The target is a DUF4326 domain-containing protein from Actinomycetes.

Target sequence: MPRRHQKPSRHELKGWHKPPDSIVITRPSRFGNPYKVRPYGPYTAEEAAGLYERDLLAGGVESAPGRPPTTIEELRRRAGGLDVVCTCDLDAACHGDVILKYANT

Starting minibinder: DLLMKLIKELVNEIIDILLKYGIKEAGEYKYVLIMAAASDKDFFKYLYEFRTAYKNGDKKLSDKYMDKIILMLDHIDDEVADAFKKMRNQ

The two are predicted to dock like this:
Amino acid sequence: MPRRHQKPSRHELKGWHKPPDSIVITRPSRFGNPYKVRPYGPYTAEEAAGLYERDLLAGGVESAPGRPPTTIEELRRRAGGLDVVCTCDLDAACHGDVILKYANT
Amino acid sequence: DLLMKLIKELVNEIIDILLKYGIKEAGEYKYVLIMAAASDKDFFKYLYEFRTAYKNGDKKLSDKYMDKIILMLDHIDDEVADAFKKMRNQ
Repeated sequence: MPRRHQKPSRHELKGWHKPPDSIVITRPSRFGNPYKVRPYGPYTAEEAAGLYERDLLAGGVESAPGRPPTTIEELRRRAGGLDVVCTCDLDAACHGDVILKYANT
Repeated sequence: DLLMKLIKELVNEIIDILLKYGIKEAGEYKYVLIMAAASDKDFFKYLYEFRTAYKNGDKKLSDKYMDKIILMLDHIDDEVADAFKKMRNQ
């Protein structure tokens, strides 16, 4: 079953390699969440993930400048069956949970 | 300010190279490349050395720096990494 992996902090990132069959979903990637969690934006983790889902259901998420909006169809094509790599704590709400849900249904 | 201008100019040259290799969507990658180069001086260096080697016709050196760029992009944006891989395999 596809799941989330947490990317190490920048200090610990050297020598780390993401899992095979995984996709990066952190900013500035096109699959990043434009809704920033406190203290870097105004949202709780739950609010940020919920707004990502709202936009996805409304026709697409505007994740990164210059990139096409991320739609459910795009998630199925690009992320279906893949694990996701993010920076969120694994026990916290994350837009990665939204991606996994919609990419695999 | 001046550093950001240099990064943007370099990234524009990188986009032009990708377009020459048939990567039609290269213009979409501008933001990711700028952000990566602004936040990591090694990434900036690798883009610079790749561009320079490419302009000099030094294929071995340009391939070396393409490989370094791809390794970093695999942890930043998989679509941009794939674009560089497509270029590398030509």

Every structure and every verdict on binding here comes from computation, not measurement.

## Mutant 1: Y29R

The starting design is the incumbent, the best so far. What does Y29R, in its second helix, do?

Prediction: Binding is greatly reduced. Tyr29 packs against the target's Arg67, but with arginine in its place the binder has no reliable modelled pose. Setting one positive charge beside another is a likely cause.

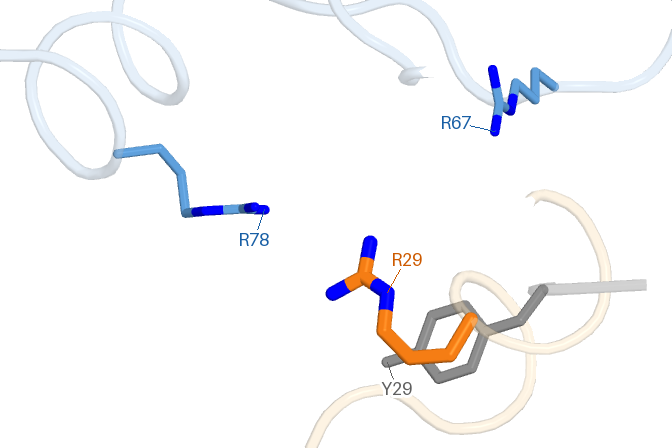
Y29R near target Arg67 and Arg78, with the old side chain gray, the new one orange and target residues blue. In every panel, a dashed line is a polar contact in that particular model; some don't hold up in repeat predictions, and the text doesn't count them.

## Mutant 2: V32M

How does V32M, further along helix 2, compare with the incumbent?

Prediction: Binding is essentially unchanged. Methionine rests on the target's Pro28 as valine does, although the binder's Tyr31 loses touch with that proline. There seems to be room for a longer nonpolar side chain, but no reward, so Val32 stays.

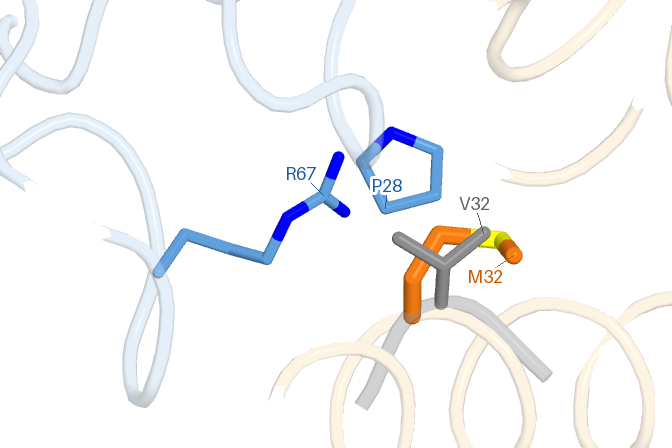
V32M with target Pro28 and Arg67.

## Mutant 3: Y31I

What happens when Y31I replaces an aromatic ring in helix 2 with a branched side chain?

Prediction: The mutation is damaging. Tyr31 lies against the target's Pro28 and Pro65, whereas isoleucine only grazes Ala64 and Pro65. Aromatic faces pack well on proline rings, and the shorter side chain probably cannot bridge them.

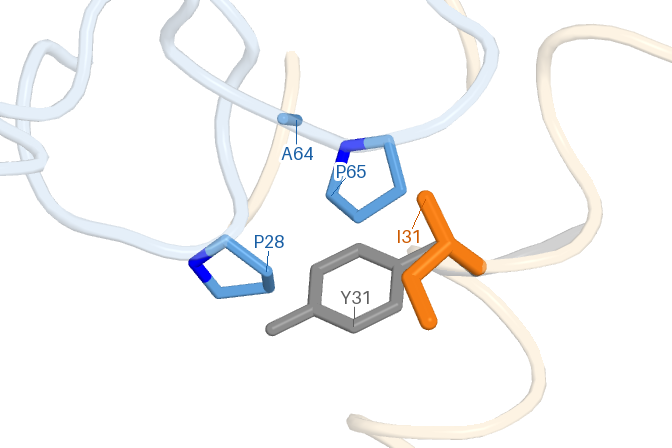
Y31I with target Pro28, Ala64 and Pro65.

## Mutant 4: D78L/E79R

How does the binder fare with D78L/E79R in helix 5?

Prediction: Binding drops sharply, and no dependable pose remains. In the incumbent, Asp78 forms a salt bridge with the target's Lys18, packs on Ile23 and hydrogen-bonds to the Val24 backbone. Glu79 pairs with target Arg30, Arg67 and Arg78. Removing both acids and adding a positive charge plausibly clashes with this basic surface, though the pair does not show either mutation's share.

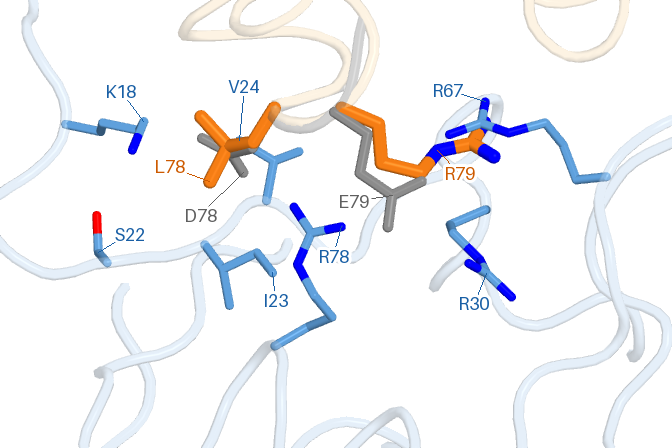
D78L/E79R overlaid on the incumbent's pose, with target Lys18, Ile23, Val24, Arg30, Arg67 and Arg78.

## Mutant 5: V32I/D77K

What follows from V32I/D77K, in helix 2 and the loop between helices 4 and 5?

Prediction: The pair is severely damaging and leaves the binder's placement uncertain. Val32 normally packs on the target's Pro28, while Asp77 touches Ser29, hydrogen-bonds to the Arg30 backbone and forms a salt bridge with Arg67. The charge reversal is the likelier culprit, since position 32 accepts methionine, but neither mutation is isolated.

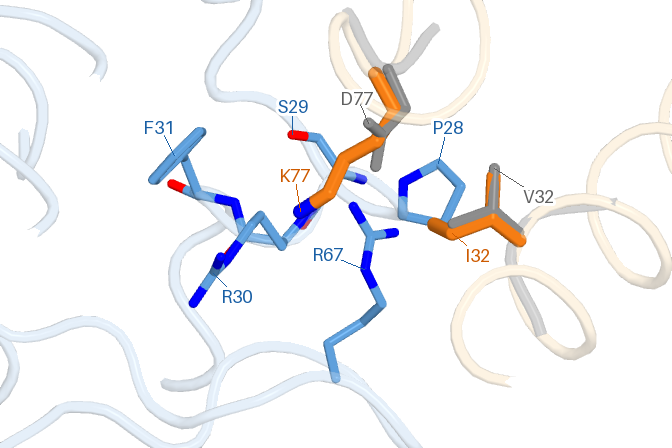
D77K/V32I overlaid on the incumbent's pose, with target Pro28, Ser29, Arg30 and Arg67.

## Mutant 6: I76M

Does I76M, at the end of helix 4, make a difference?

Prediction: Binding is reduced. Ile76 packs on the target's Pro28, but methionine merely brushes Val24, Thr26 and Ser29. The binder's neighbouring His75 also loses its packing and hydrogen bond with target Lys18. A longer, more flexible side chain may unsettle this part of the interface.

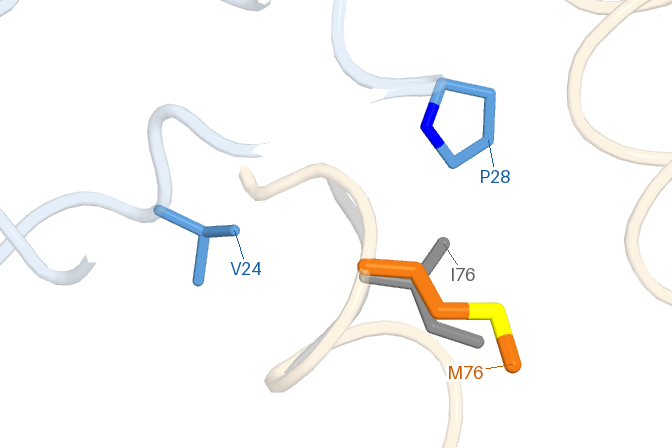
I76M with target Val24 and Pro28.

## Mutant 7: Y31F

What is the effect of Y31F, which removes a hydroxyl group from helix 2?

Prediction: The mutation is tolerated. Phenylalanine keeps the packing on target Pro28 and Pro65, suggesting that the ring matters more than the hydroxyl. The binder's His75 slips off target Trp16 without evident cost. With nothing gained, the incumbent keeps Tyr31.

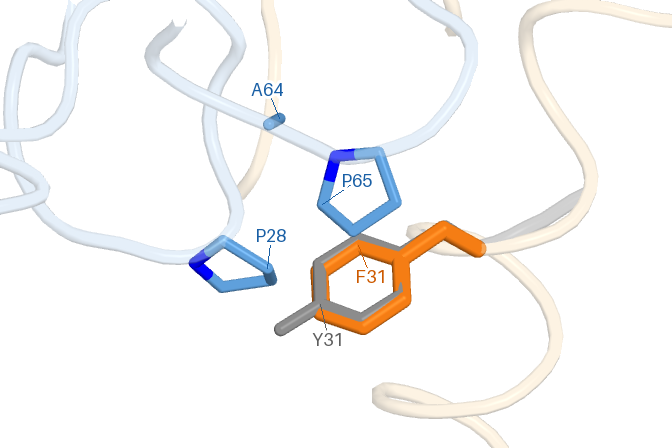
Y31F with target Pro28, Ala64 and Pro65.

## Mutant 8: Y29Q

Where does Y29Q, a neutral polar replacement in helix 2, leave the binder?

Prediction: Binding falls below the incumbent's. Glutamine makes only glancing contact with the target's Arg67, and the binder's Asp77 loses its hydrogen bond to the Arg30 backbone. Tyrosine's broad face may hold the arginine in a way that a slim amide cannot.

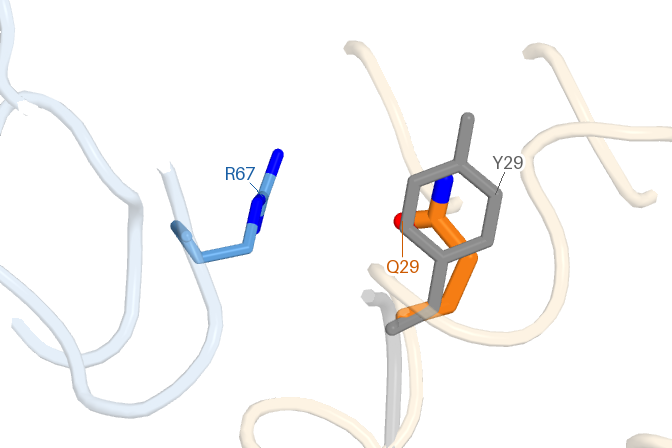
Y29Q with target Arg67.

## Mutant 9: Y29H

What about Y29H, which puts a smaller ring at the same position?

Prediction: This mutation is damaging. His29 trades packing on the target's Arg67 for a hydrogen bond, and the backbone of binder Glu28 bonds to that arginine too. However, the binder's His75 lets go of target Lys18, and Asp77 loses its bond to the Arg30 backbone. The local gains apparently fail to cover the losses elsewhere.

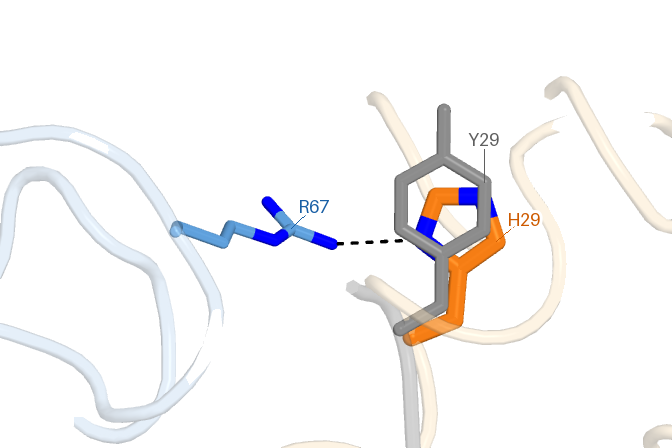
Y29H with target Arg67.

## Mutant 10: Y29R/Y31Q

How does Y29R/Y31Q, replacing both of these helix 2 tyrosines, turn out?

Prediction: Binding is heavily reduced, with no trustworthy pose. The mutant gives up the rings that cover the target's Arg67, Pro28 and Pro65. Y29R alone has a similar outcome, so the effect of Y31Q cannot be read here.

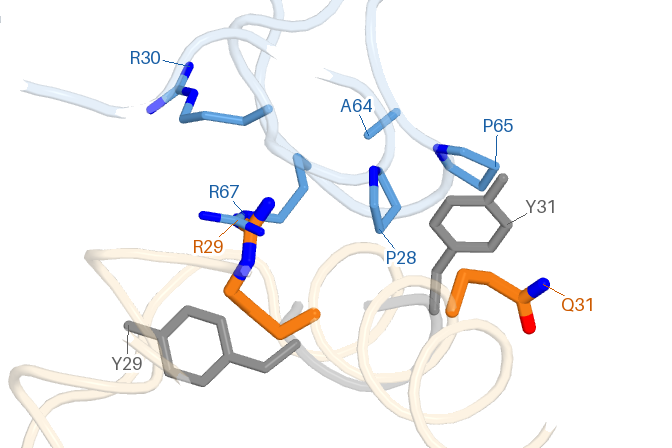
Y31Q/Y29R overlaid on the incumbent's pose, with target Pro28, Arg30, Pro65 and Arg67.

## Mutant 11: E28N/M35V

What comes of shortening two side chains in helix 2 with E28N/M35V?

Prediction: Binding holds about steady. Asn28 packs on the target's Gly66, where Glu28 touches Pro68, and Val35 preserves methionine's contact with Pro28. Both positions appear to have some latitude, but the incumbent is retained.

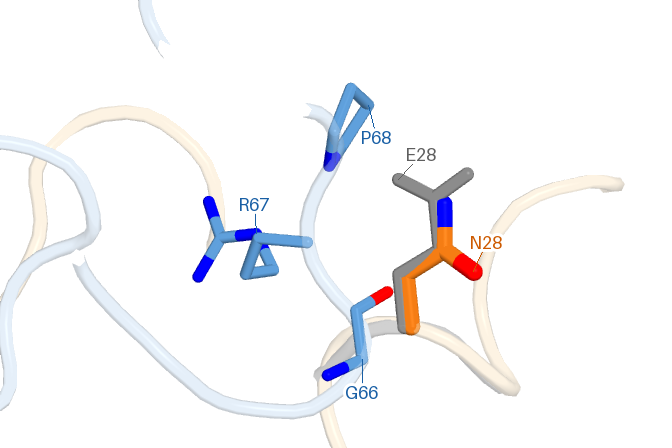
E28N with target Gly66, Arg67 and Pro68.

## Mutant 12: Y29I

How does a purely aliphatic side chain, Y29I, perform in helix 2?

Prediction: Binding is reduced. Isoleucine scarcely reaches the target's Arg67, though the backbone of binder Glu28 gains a hydrogen bond to it. The binder's His75 and Asp77 lose their bonds to the target backbone, and Glu79 stops packing on Arg78. Hydrophobicity alone seems a poor substitute for tyrosine's large ring.

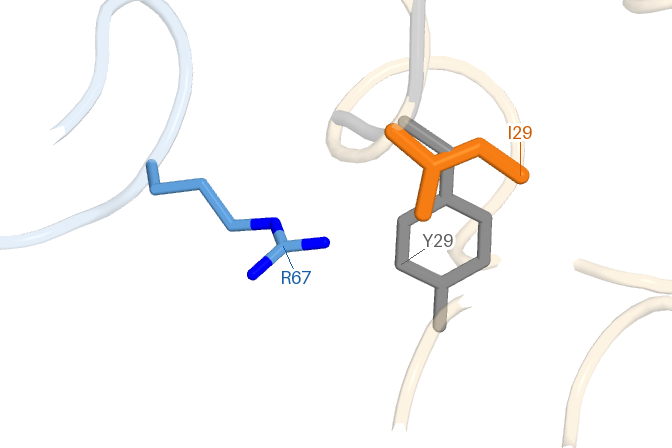
Y29I with target Arg67.

## Mutant 13: Y29D/H75F

What does Y29D/H75F, spanning helices 2 and 4, bring?

Prediction: The combination is very damaging, and the complex cannot be modelled with confidence. Besides removing Tyr29 from the target's Arg67, it replaces His75, which packs on target Trp16, His17 and Lys18. His75 also hydrogen-bonds to the Lys18 backbone and, through its own backbone, to Lys7. Phenylalanine's side chain offers no such bond, but either mutation could be responsible.

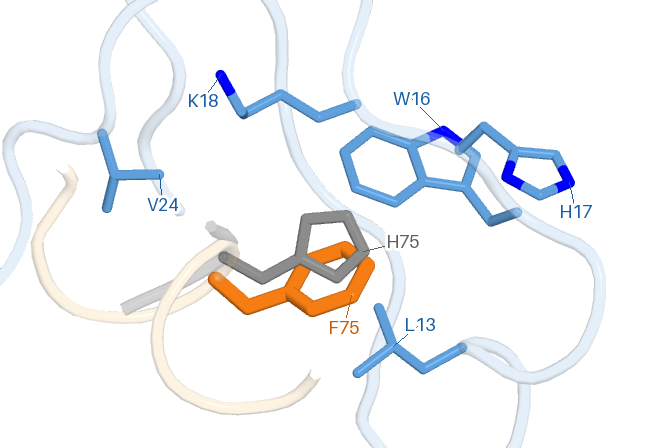
H75F with target Trp16, His17, Lys18 and Val24.

## Mutant 14: E25D/Y31A

What is the result of E25D/Y31A, in helix 2 and the loop before it?

Prediction: Binding is reduced. Neither acid at position 25 has a lasting contact with the target. Ala31 still touches target Pro65 but loses Pro28. The missing ring is the probable cause, in line with Y31I, although alanine is not tested alone.

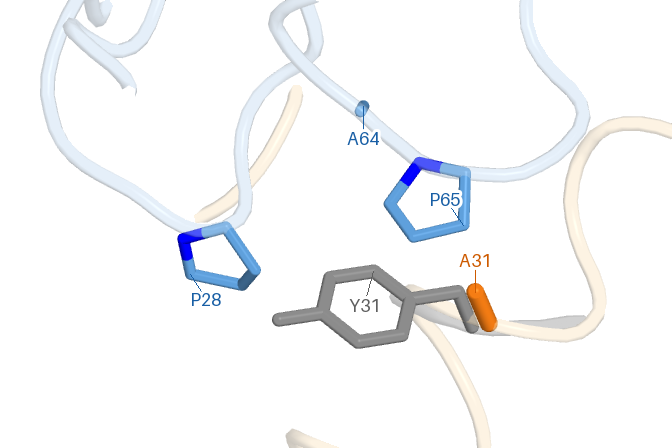
Y31A with target Pro28, Ala64 and Pro65.

## Mutant 15: D77N

What does swapping an acid for its amide, D77N, do in the loop after helix 4?

Prediction: The damage is large, and no convincing pose emerges. Asparagine is nearly the same shape as aspartate but cannot make its salt bridge to the target's Arg67, and it is a weaker acceptor for the Arg30 backbone. Together with the lysine mutant, this points to the negative charge as important.

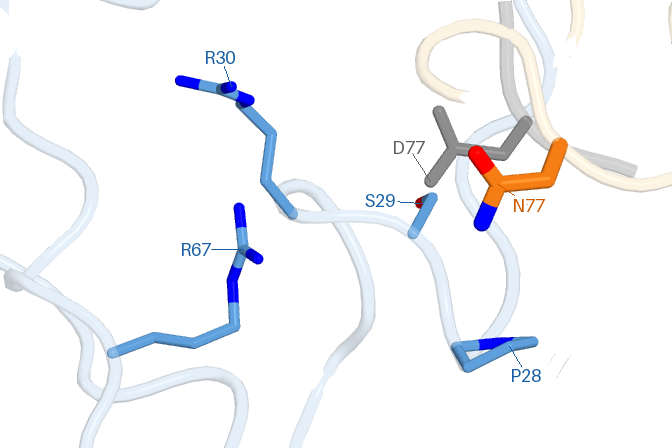
D77N with target Pro28, Ser29, Arg30 and Arg67.

## Mutant 16: E79R

How does E79R in helix 5 behave on its own?

Prediction: Binding is drastically reduced, and the binder has no settled position. An arginine replaces the glutamate that pairs with target Arg30, Arg67 and Arg78, so repulsion is a reasonable explanation. This mutation alone could account for the D78L/E79R result, leaving the importance of Asp78 open.

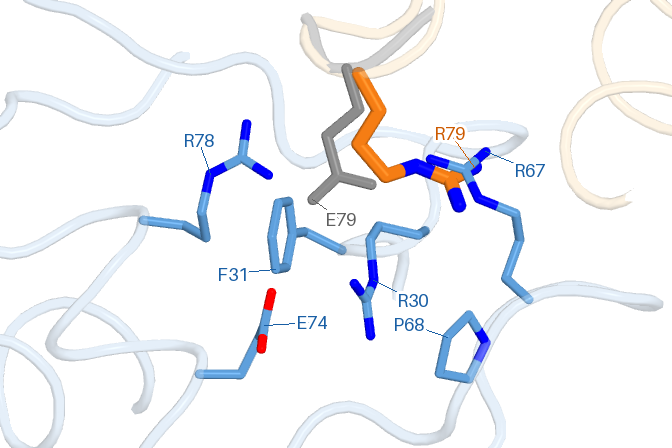
E79R overlaid on the incumbent's pose, with target Arg30, Arg67, Glu74 and Arg78.

## Mutant 17: G27D/I76T

What happens with G27D/I76T, in helices 2 and 4?

Prediction: The pair is tolerated but not adopted. Position 27 makes no steady target contact before or after. Threonine, branched like isoleucine, keeps the packing on target Pro28. The binder's His75 shifts its hydrogen bond from the backbone of Lys18 to that of Trp16, and the backbone of binder Ser39 gains one to target Arg10. Compactness may matter more at position 76 than hydrophobicity.

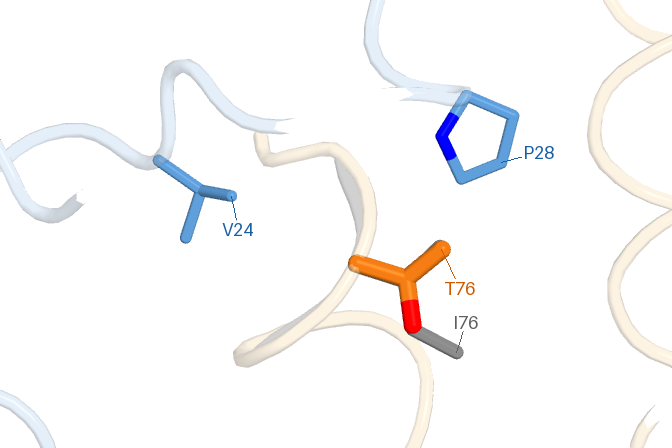
I76T with target Val24 and Pro28.

## Mutant 18: E28Q/H75N

What do two amides, E28Q/H75N, do in helices 2 and 4?

Prediction: Binding is improved, and this mutant becomes the incumbent. Gln28 packs on the target's Pro68 just as glutamate does. Asn75 gives up packing on His17 and Lys18 but keeps the Trp16 packing and the backbone bond to Lys7, and it hydrogen-bonds to the backbones of both Trp16 and Lys18. The binder's Asp74 now packs on and hydrogen-bonds to target His17. A small amide plausibly suits this loop's exposed backbone, though the credit belongs to the pair.

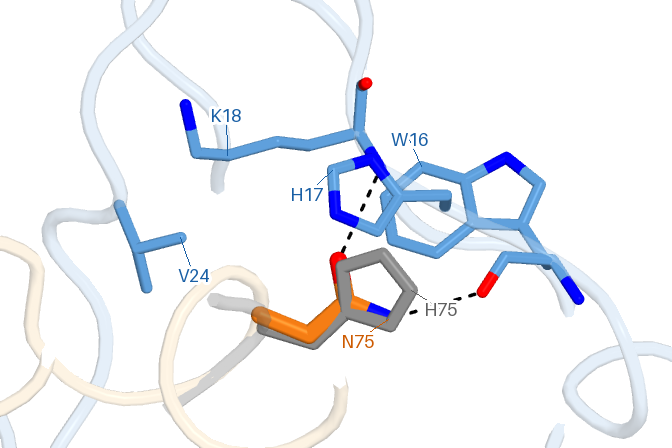
H75N with target Trp16, His17, Lys18 and Val24.

## Mutant 19: E79Y

With E28Q/H75N carried forward, what does E79Y do in helix 5?

Prediction: The mutation is advantageous and is kept. Glu79 forms salt bridges with the target's Arg30, Arg67 and Arg78, but also sits close to the like-charged Glu74. Tyrosine hydrogen-bonds to Arg30 and Glu74 and packs against both, as well as Phe31 and Arg78. Relief of repulsion and broader packing probably outweigh the lost salt bridges and the loss of binder Ile76's contact with Pro28. This site therefore seems not to need an acid, even though it disfavors arginine.

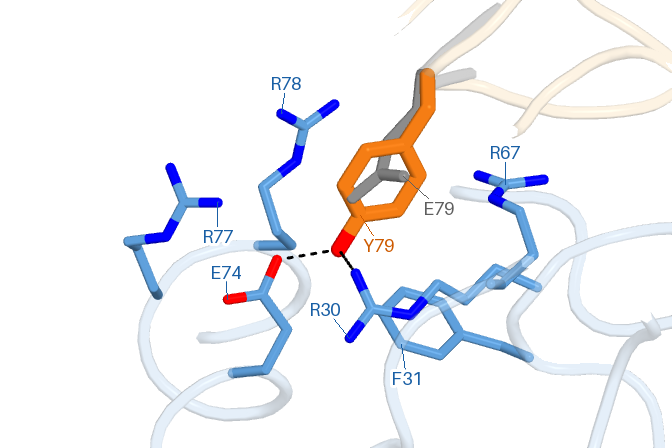
E79Y with target Arg30, Phe31, Arg67, Glu74 and Arg78.

## What the target wants from a binder

The best design carries E28Q/H75N/E79Y. Its predicted binding is greatly improved over the start, and its interface is modelled with confidence.

Final minibinder: DLLMKLIKELVNEIIDILLKYGIKEAGQYKYVLIMAAASDKDFFKYLYEFRTAYKNGDKKLSDKYMDKIILMLDNIDDYVADAFKKMRNQ

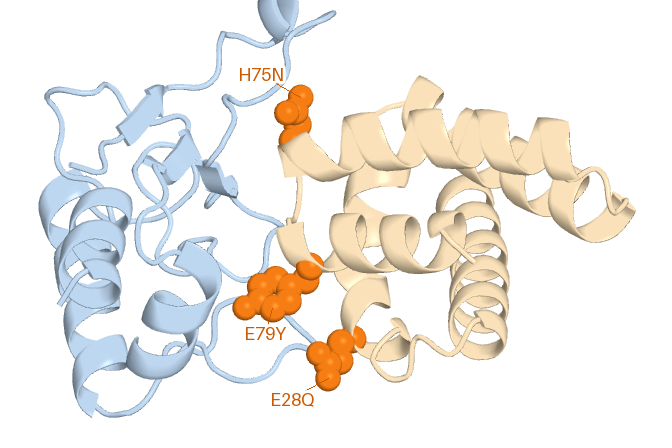
The final complex, with the target pale blue, the binder pale orange and side chains that differ from the start as orange spheres.

On binder helix 2, the predictions favor large aromatic rings: tyrosine at position 29 against the target's Arg67, and tyrosine or phenylalanine at 31 across Pro28 and Pro65. Positions 32 and 35 cover target Pro28 and accept some nonpolar variation, while 28 accommodates an acid or an amide.

On helix 4, they favor asparagine at 75, tested together with Gln28, to bond with the backbone of target Trp16 and Lys18. The binder's Leu71 and Asp74 meet target His17 alongside it. Position 76 does better with a compact, branched side chain than with methionine.

Around the target's arginines, the predictions favor aspartate at binder position 77 for Arg67 and the Arg30 backbone, and tyrosine at 79 for the mixed site of Arg30, Phe31, Glu74 and Arg78. Binder Asp78 and Asp82 form salt bridges with target Arg78 in the final model, though neither is tested alone. The changes to avoid, on these predictions, are a positive charge at 29, 77 or 79, loss of the charge at 77, and smaller or nonaromatic replacements for the rings at 29 and 31.